Designing an antibody Fv against a Pseudomonas sugar-binding protein

The site on this Pseudomonas sugar-binding protein posed a problem of mixed chemistry. Its strands displayed leucines and aromatic rings among acidic and basic side chains, so a binder had to cover nonpolar surface while compensating any charges it removed from water. All structures and changes in binding described here came from prediction, and none from measurement.

Target sequence, possibly a single domain: MQGRLSESINARGEQTHFRYDARGYLIESERPDGRIDRYEVDAAGQLMRYIDPAQKKLQFRYNRSGRVVERLDASG

Starting Fv: VH: EVQLVESGGGLVQPGGSLRLSCAASGFEFLFIFMHWVRQAPGKGLEWVAYILAVRSITSYADSVKGRFTISADTSKNTAYLQMNSLRAEDTAVYYCARDDQDEGFGLGYWGQGTLVTVSS VL: DIQMTQSPSSLSASVGDRVTITCRASQSIGNYLAWYQQKPGKAPKLLIYSASSLHSGVPSRFSGSRSGTDFTLTISSLQPEDFATYYCQQTSGIGSGETFGQGTKVEIK

Co-folded model of the target and the binder:
Amino acid sequence: MQGRLSESINARGEQTHFRYDARGYLIESERPDGRIDRYEVDAAGQLMRYIDPAQKKLQFRYNRSGRVVERLDASG
Amino acid sequence: EVQLVESGGGLVQPGGSLRLSCAASGFEFLFIFMHWVRQAPGKGLEWVAYILAVRSITSYADSVKGRFTISADTSKNTAYLQMNSLRAEDTAVYYCARDDQDEGFGLGYWGQGTLVTVSS
Amino acid sequence: DIQMTQSPSSLSASVGDRVTITCRASQSIGNYLAWYQQKPGKAPKLLIYSASSLHSGVPSRFSGSRSGTDFTLTISSLQPEDFATYYCQQTSGIGSGETFGQGTKVEIK
């Protein structure tokens, strides 16, 4: 993530708005149609779980160097 | 209609650089994994990298780590592959592809590919 | 790194035959395994995802199965249009990548 963006603009010019916690980690986005994405992070700010507006979960696992070593979809 | 179009391939000398583009349409790029997959002439498929743009989460094949960088520009709905320190074994058709977490991360959508030739 | 060992490397079969292709993962990948079909000069086409789920628009003669780290693609009654090369791919990213098998070329007698 390049700095602390308040929004992203897609190719049609539509905006997605971002919300951050007190430490500056992205925790929520609001899509142009108002639907919400949620982000759960660990103490180091690494993304542990992404939850889309349909409540489908995407999970990430990291090695000790902080690199992604596995991703899991809603079916595990 | 989901569509992916690669561009930027060409002839380059060993040690050179190229940037490939994958222009996507028909879906919101920000929340979708985009991949590069390559295929050397007469050879099998080799996965290269993916990106999830909203958090810039990336992963790379060992054969390209440190030399290739995947990136995305959501305002242009375009993914990129910056290829540096190119070698003859990087010669391949490069495909971009999209996966979907609803399909076990299977690559359901592919571009037509762009040819990269690394030769003296 | 995950090694995906696909066999056989090629086979010949007649229209109507039952064809099986196997793929073995070097460690557990759960059901994160996809199968693709590729015809000469074309991009690959997804057939099976999550080891056994049929991708939309794929004929029901294609099926996939898993036993531990062994995965099988089956074509129950081979058709002339099934002449192609088939690839498996692990899709979980374990071991720094989403590795493809080496491919299996299916030739129709």

Binder residues carry the prefix HC (heavy chain) or LC (light chain), and unprefixed residues belong to the target. Numbering is sequential along each chain. Each variant was made from, and compared with, the best design up to that point, called the working design.

1. HC Arg55, which lay against Leu26, Tyr39 and Leu47 and hydrogen-bonded to the Gly45 backbone, was mutated to Ser, and LC Ser96, which had no lasting contact, to Gln. The variant was a better predicted binder and became the working design. HC Ser55 only grazed Leu47, whereas LC Gln96 hydrogen-bonded to the Val68 backbone and met Val69. Either this added reach or the removal of a charge from nonpolar surroundings may have helped.

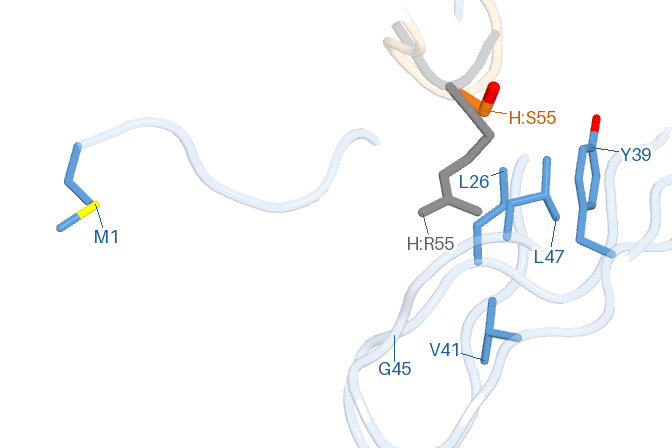
HC Arg55 (gray) to Ser (orange), with the target's Leu26, Tyr39, Gly45 and Leu47 in blue. Only one of the repeated predictions is pictured each time, with dashes for its possible hydrogen bonds; a bond that most other predictions lack is treated as absent in the text.

2. HC Tyr50 to Phe altered a ring that brushed Val68, and HC Phe105 to Trp one seated against Leu58, Arg71, Leu72 and Asp73. The pair ranked far worse. No reliable binding geometry emerged, possibly because the larger indole did not fit.

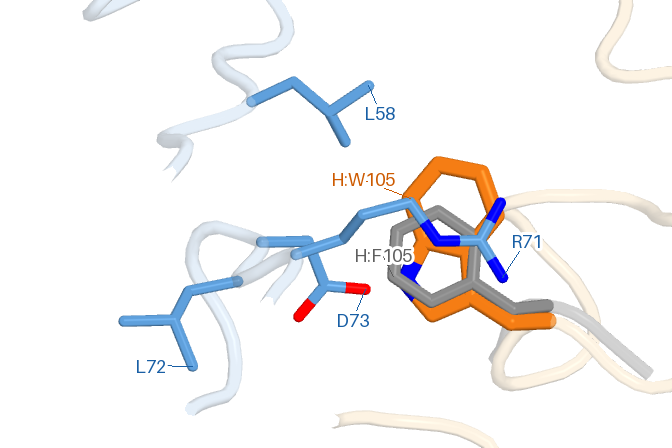
HC Phe105 to Trp, with Leu58, Arg71, Leu72 and Asp73.

3. HC Leu30, resting on Thr16 and Phe18, was changed to Phe, and LC Tyr32, which contacted Leu72 and Gly76 and hydrogen-bonded to Asp73, to Arg. This gave a poorer predicted binder. HC Phe30 exchanged Phe18 for Arg31 and Pro32, while LC Arg32 paired with Glu70 and bonded to the Gly76 backbone. The new salt bridge apparently could not repay the lost packing.

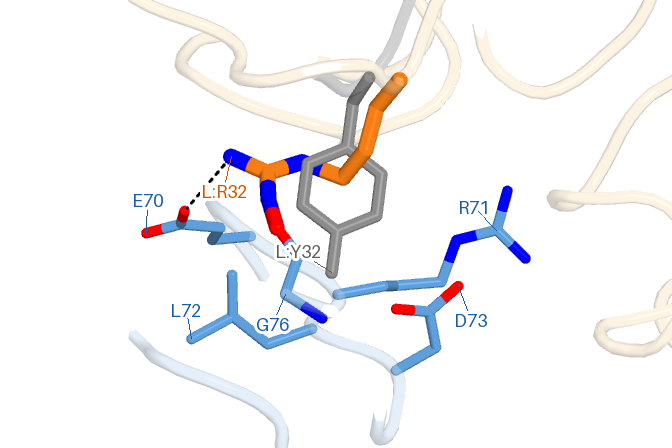
LC Tyr32 to Arg, with Glu70, Leu72, Asp73 and Gly76.

4. HC Leu30 to Ile revisited the contact with Thr16 and Phe18, while HC Asp99 to Ser replaced a salt-bridge partner of Arg71. The mutations were predicted to destabilize the complex. The binder shifted, HC Ile30 left Phe18 for Arg31 and Asp37, and HC Ser99 made no stable contact. Losing the charge pair probably contributed.

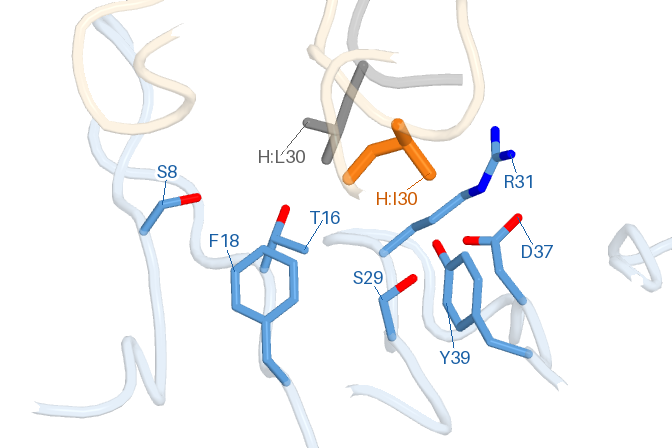
HC Leu30 to Ile, with Thr16, Phe18, Arg31 and Asp37.

5. HC Gly104, marginally in contact with Asp73, was mutated to Asp, and LC Gly93, skimming Val69 and Glu70, to Asn. The variant ranked far worse and could not be placed confidently on the target. Repulsion between the new carboxylate and Asp73 was one plausible cause.

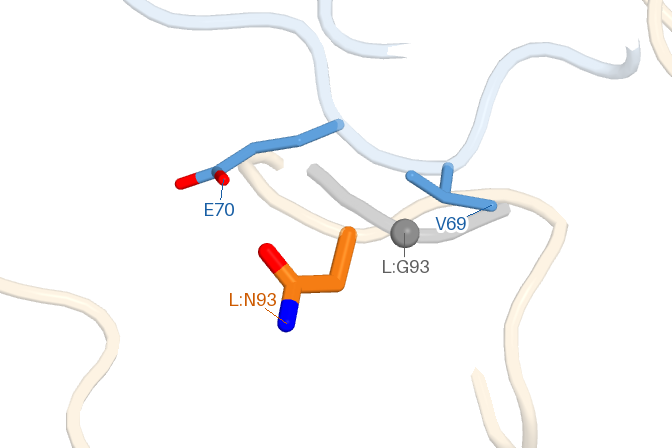
LC Gly93 to Asn, with Val69 and Glu70.

6. HC Phe31, packed against Arg31, Asp37 and Tyr50, was changed to Gln, and LC Gln96, which engaged Val68 and Val69, to Tyr. The result was a much poorer predicted binder. HC Gln31 hydrogen-bonded to Asp37 but lost Arg31, and LC Tyr96 traded the Val68 backbone bond for one to Asn63. These polar contacts seemingly made poor substitutes for the originals.

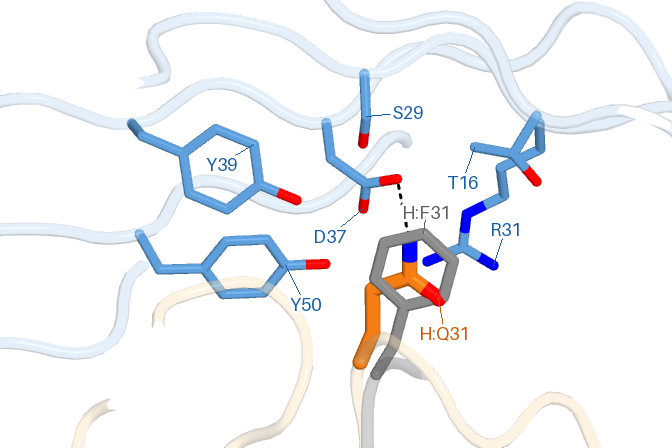
HC Phe31 to Gln, with Arg31, Asp37 and Tyr50.

7. HC Gly106 to Pro, at a position without persistent contacts, accompanied LC Ile94 to Val, at one that grazed Arg71. Together they were predicted to destabilize the complex greatly, and its geometry became uncertain. The earlier contacts offered no explanation, although proline may have distorted CDR-H3.

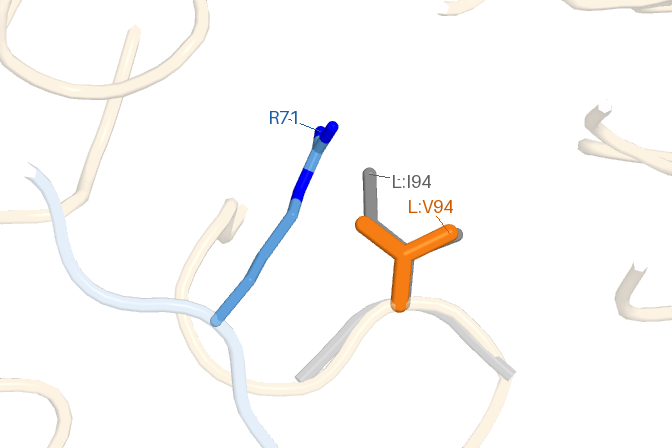
LC Ile94 to Val near Arg71, with the variant superimposed on the earlier pose.

8. HC Tyr50, lightly touching Val68, was mutated to Asn, and LC Tyr32, against Leu72, Asp73 and Gly76, to Ile. This variant ranked far worse. No dependable pose was obtained, perhaps partly because isoleucine offered neither a flat ring nor a hydroxyl near Asp73.

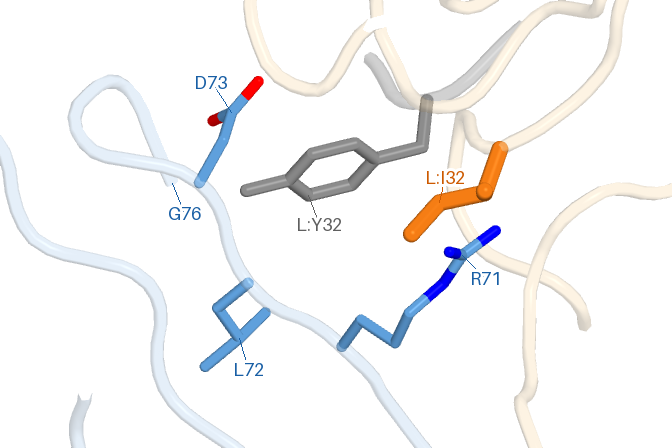
LC Tyr32 to Ile, with Leu72, Asp73 and Gly76.

9. HC Asp99 to Gln and HC Asp102 to Tyr replaced the acids paired with Arg71 and Lys56, respectively. A poorer predicted binder resulted. HC Gln99 hydrogen-bonded to Arg71, and HC Tyr102 spread over Asp52, Lys56, Leu58 and Ala74, suggesting that broader neutral contact was worth less here than complementary charge.

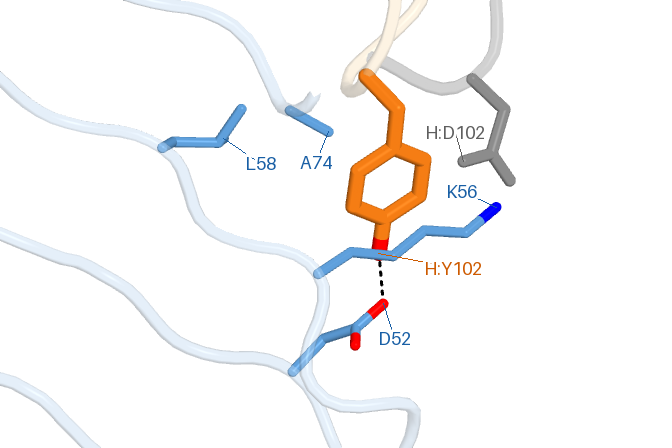
HC Asp102 to Tyr, with Asp52, Lys56, Leu58 and Ala74.

10. HC Leu52, which scarcely reached Phe60, was changed to Phe, and LC Ser92, hydrogen-bonded to the Arg71 backbone, to Gly. The pair was predicted to stabilize the complex and was carried forward. HC Phe52 settled against Leu47, Tyr50 and Leu58, while LC Gly93 and LC Gly95 made backbone hydrogen bonds with Arg71 and Val69. Fuller hydrophobic packing, strand-like pairing by CDR-L3, or both could account for the gain.

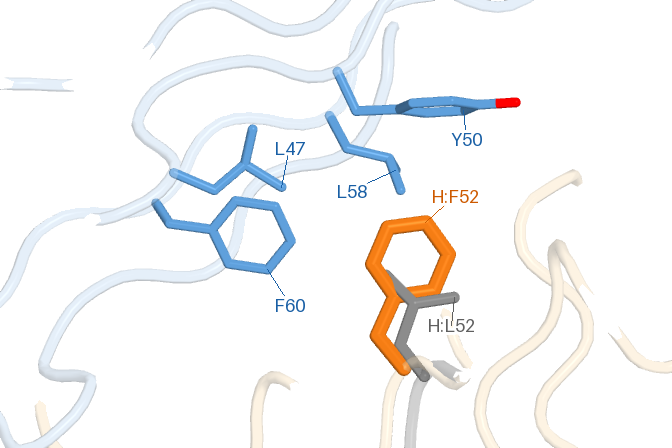
HC Leu52 to Phe, with Leu47, Tyr50, Leu58 and Phe60.

11. HC Tyr50, now against Arg71, was mutated to Asp, and LC Gly93, bonded to that residue's backbone, to Arg. The variant ranked about the same and was not adopted. HC Asp50 lost contact, LC Arg93 lay against Glu70, and LC Gly92 took over the backbone bond. The HC Tyr50 ring thus appeared dispensable, at least in this combination.

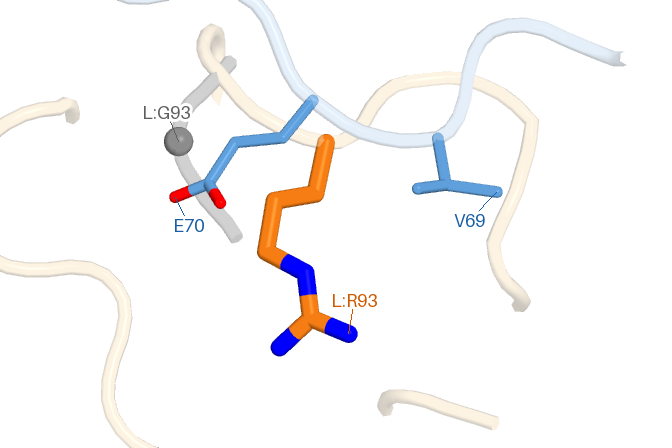
LC Gly93 to Arg near Val69 and Glu70, with the old binder superimposed on the new pose.

12. HC Phe52 to Tyr added a hydroxyl to the ring beside Leu47, Tyr50 and Leu58, and LC Gly93 to Thr altered the backbone partner of Arg71. This was a far poorer predicted binder. HC Tyr52 left Leu47 and Tyr50 for Phe60, and LC Thr93 met Glu70. Because CDR-L3 had rearranged similarly without net penalty in variant 11, the hydroxyl was the likelier cause, though threonine's branching could also have mattered.

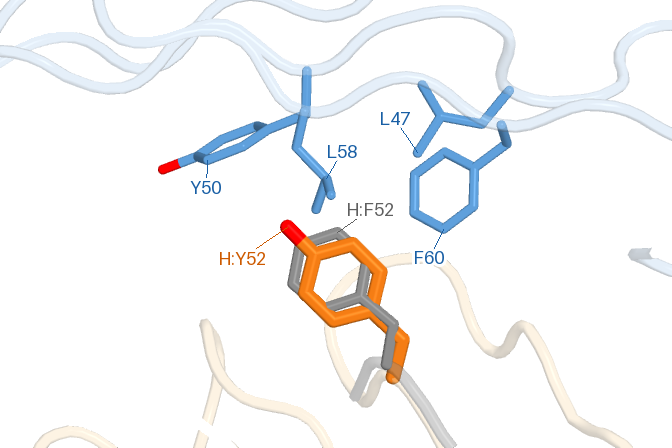
HC Phe52 to Tyr, with Leu47, Tyr50, Leu58 and Phe60.

13. HC Gly104, just reaching Asp73, was changed to Leu, and LC Ile94, resting on Glu70, to Tyr. The variant ranked better, and both mutations entered the working design. HC Leu104 packed against Asp73, and LC Tyr94 spanned Glu70 and Leu72. HC Gln101 also replaced LC Tyr32 in bonding to the Asp73 side chain. Greater surface burial by either new residue probably helped.

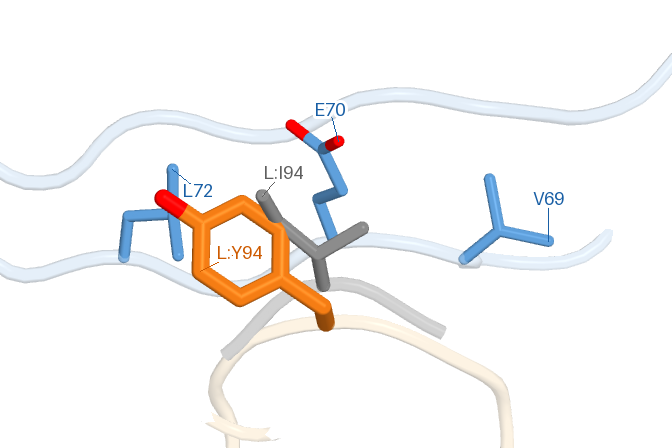
LC Ile94 to Tyr, with Val69, Glu70 and Leu72.

14. HC Phe33, set among Leu58, Phe60 and Arg71, was mutated to Tyr, and LC Tyr32, contacting Leu72 and the Asp73 backbone, to Trp. The changes were predicted to destabilize the complex severely. No convincing pose remained, suggesting that at least one position lacked room for a larger side chain.

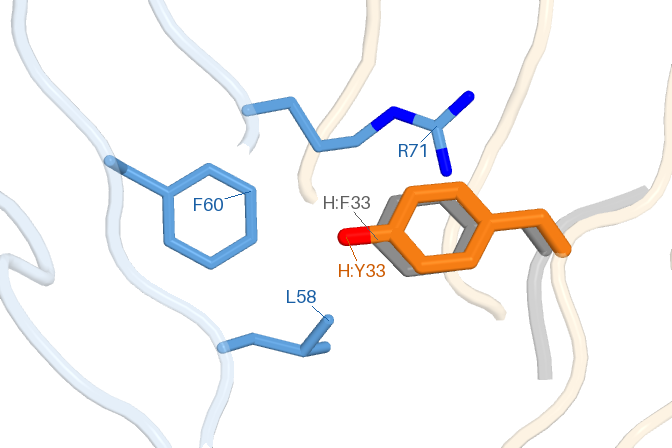
HC Phe33 to Tyr near Leu58, Phe60 and Arg71, overlaid on the earlier pose.

15. HC Asp102, paired with Lys56, was changed to Ile, and HC Phe105, against Leu58 and Arg71 through Asp73, to Tyr. The combination ranked far worse, with no well-defined placement. A lost salt bridge or a buried hydroxyl could have been responsible.

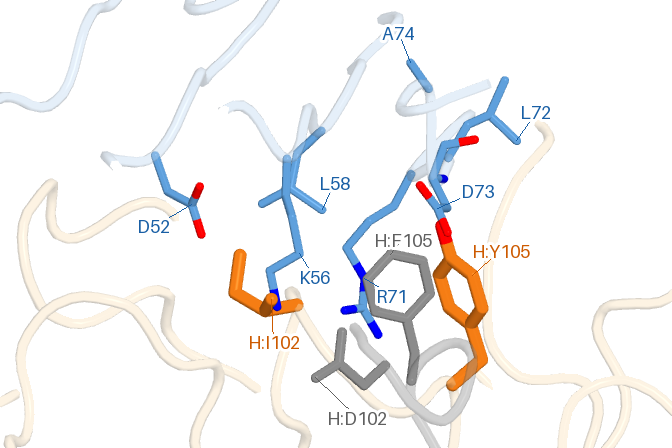
HC Phe105 to Tyr and HC Asp102 to Ile near Lys56, Leu58 and Arg71, overlaid on the earlier pose.

16. HC Ser55, at the fringe of Tyr39 and Leu47, was mutated to Tyr, and LC Tyr32, on Leu72 and the Asp73 backbone, to Asp. The variant was a much poorer predicted binder. HC Tyr55 covered Leu26, Tyr39 and Leu47, but LC Asp32 lost the ring's contacts and sat near Asp73, where repulsion likely added to the cost.

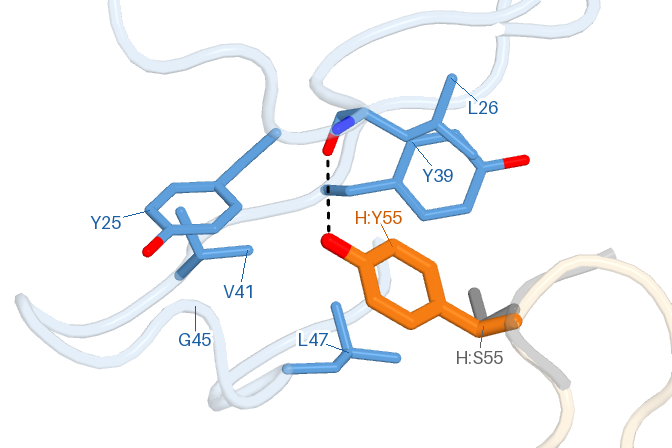
HC Ser55 to Tyr, with Leu26, Tyr39 and Leu47.

17. HC Tyr50, lying against Arg71, was changed to Ser, and LC Gly92, which only brushed that arginine, to Asp. The pair ranked far worse, and its binding mode was unresolved. Since variant 11 had tolerated losing the ring, the added acid may have disturbed CDR-L3.

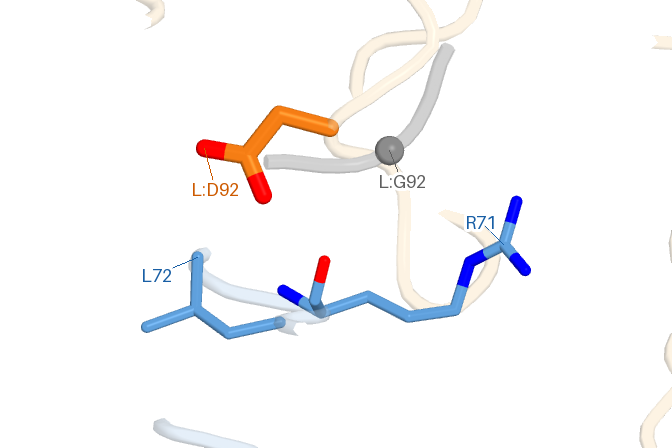
LC Gly92 to Asp near Arg71 and Leu72, overlaid on the earlier pose.

The best design overall was variant 13, which ranked far better than the starting Fv. It combined HC Leu52 to Phe, HC Arg55 to Ser, HC Gly104 to Leu, LC Ser92 to Gly, LC Ile94 to Tyr and LC Ser96 to Gln, and its interface was predicted with confidence.

Final sequence: VH: EVQLVESGGGLVQPGGSLRLSCAASGFEFLFIFMHWVRQAPGKGLEWVAYIFAVSSITSYADSVKGRFTISADTSKNTAYLQMNSLRAEDTAVYYCARDDQDELFGLGYWGQGTLVTVSS VL: DIQMTQSPSSLSASVGDRVTITCRASQSIGNYLAWYQQKPGKAPKLLIYSASSLHSGVPSRFSGSRSGTDFTLTISSLQPEDFATYYCQQTGGYGQGETFGQGTKVEIK

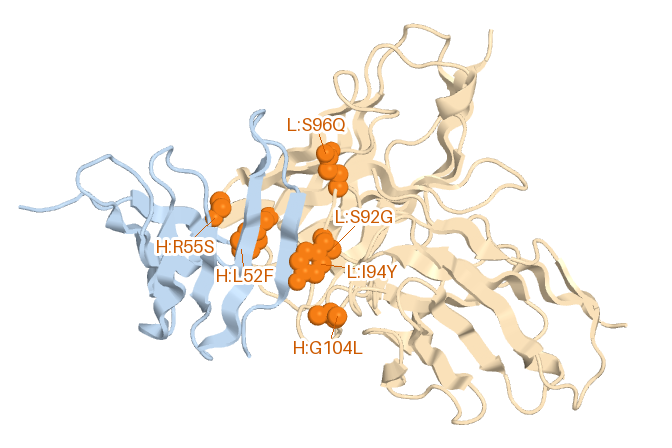
The final complex, with the target in pale blue, the binder in pale orange and side chains that differ from the start as orange spheres.

Because mutations came in pairs, preferences at single positions remained inferences. The predictions favored a core of phenylalanines: HC Phe33, HC Phe52 and HC Phe105 across the patch around Leu47, Leu58 and Phe60, with HC Phe31 on Arg31 and Asp37 and the aliphatic HC Leu30 on Phe18. Around this core they favored acids at HC 99 and HC 102, opposite Arg71 and Lys56, and tyrosine at LC 32. Along the stretch from Val68 to Asp73, they favored a glycine-rich CDR-L3 pairing with the target backbone, supported by glutamine at LC 96 and bulky uncharged residues at LC 94 and HC 104. They disfavored variants that enlarged the core rings or made them polar, removed the salt bridges, put proline at HC 106, or brought new acids near Asp73.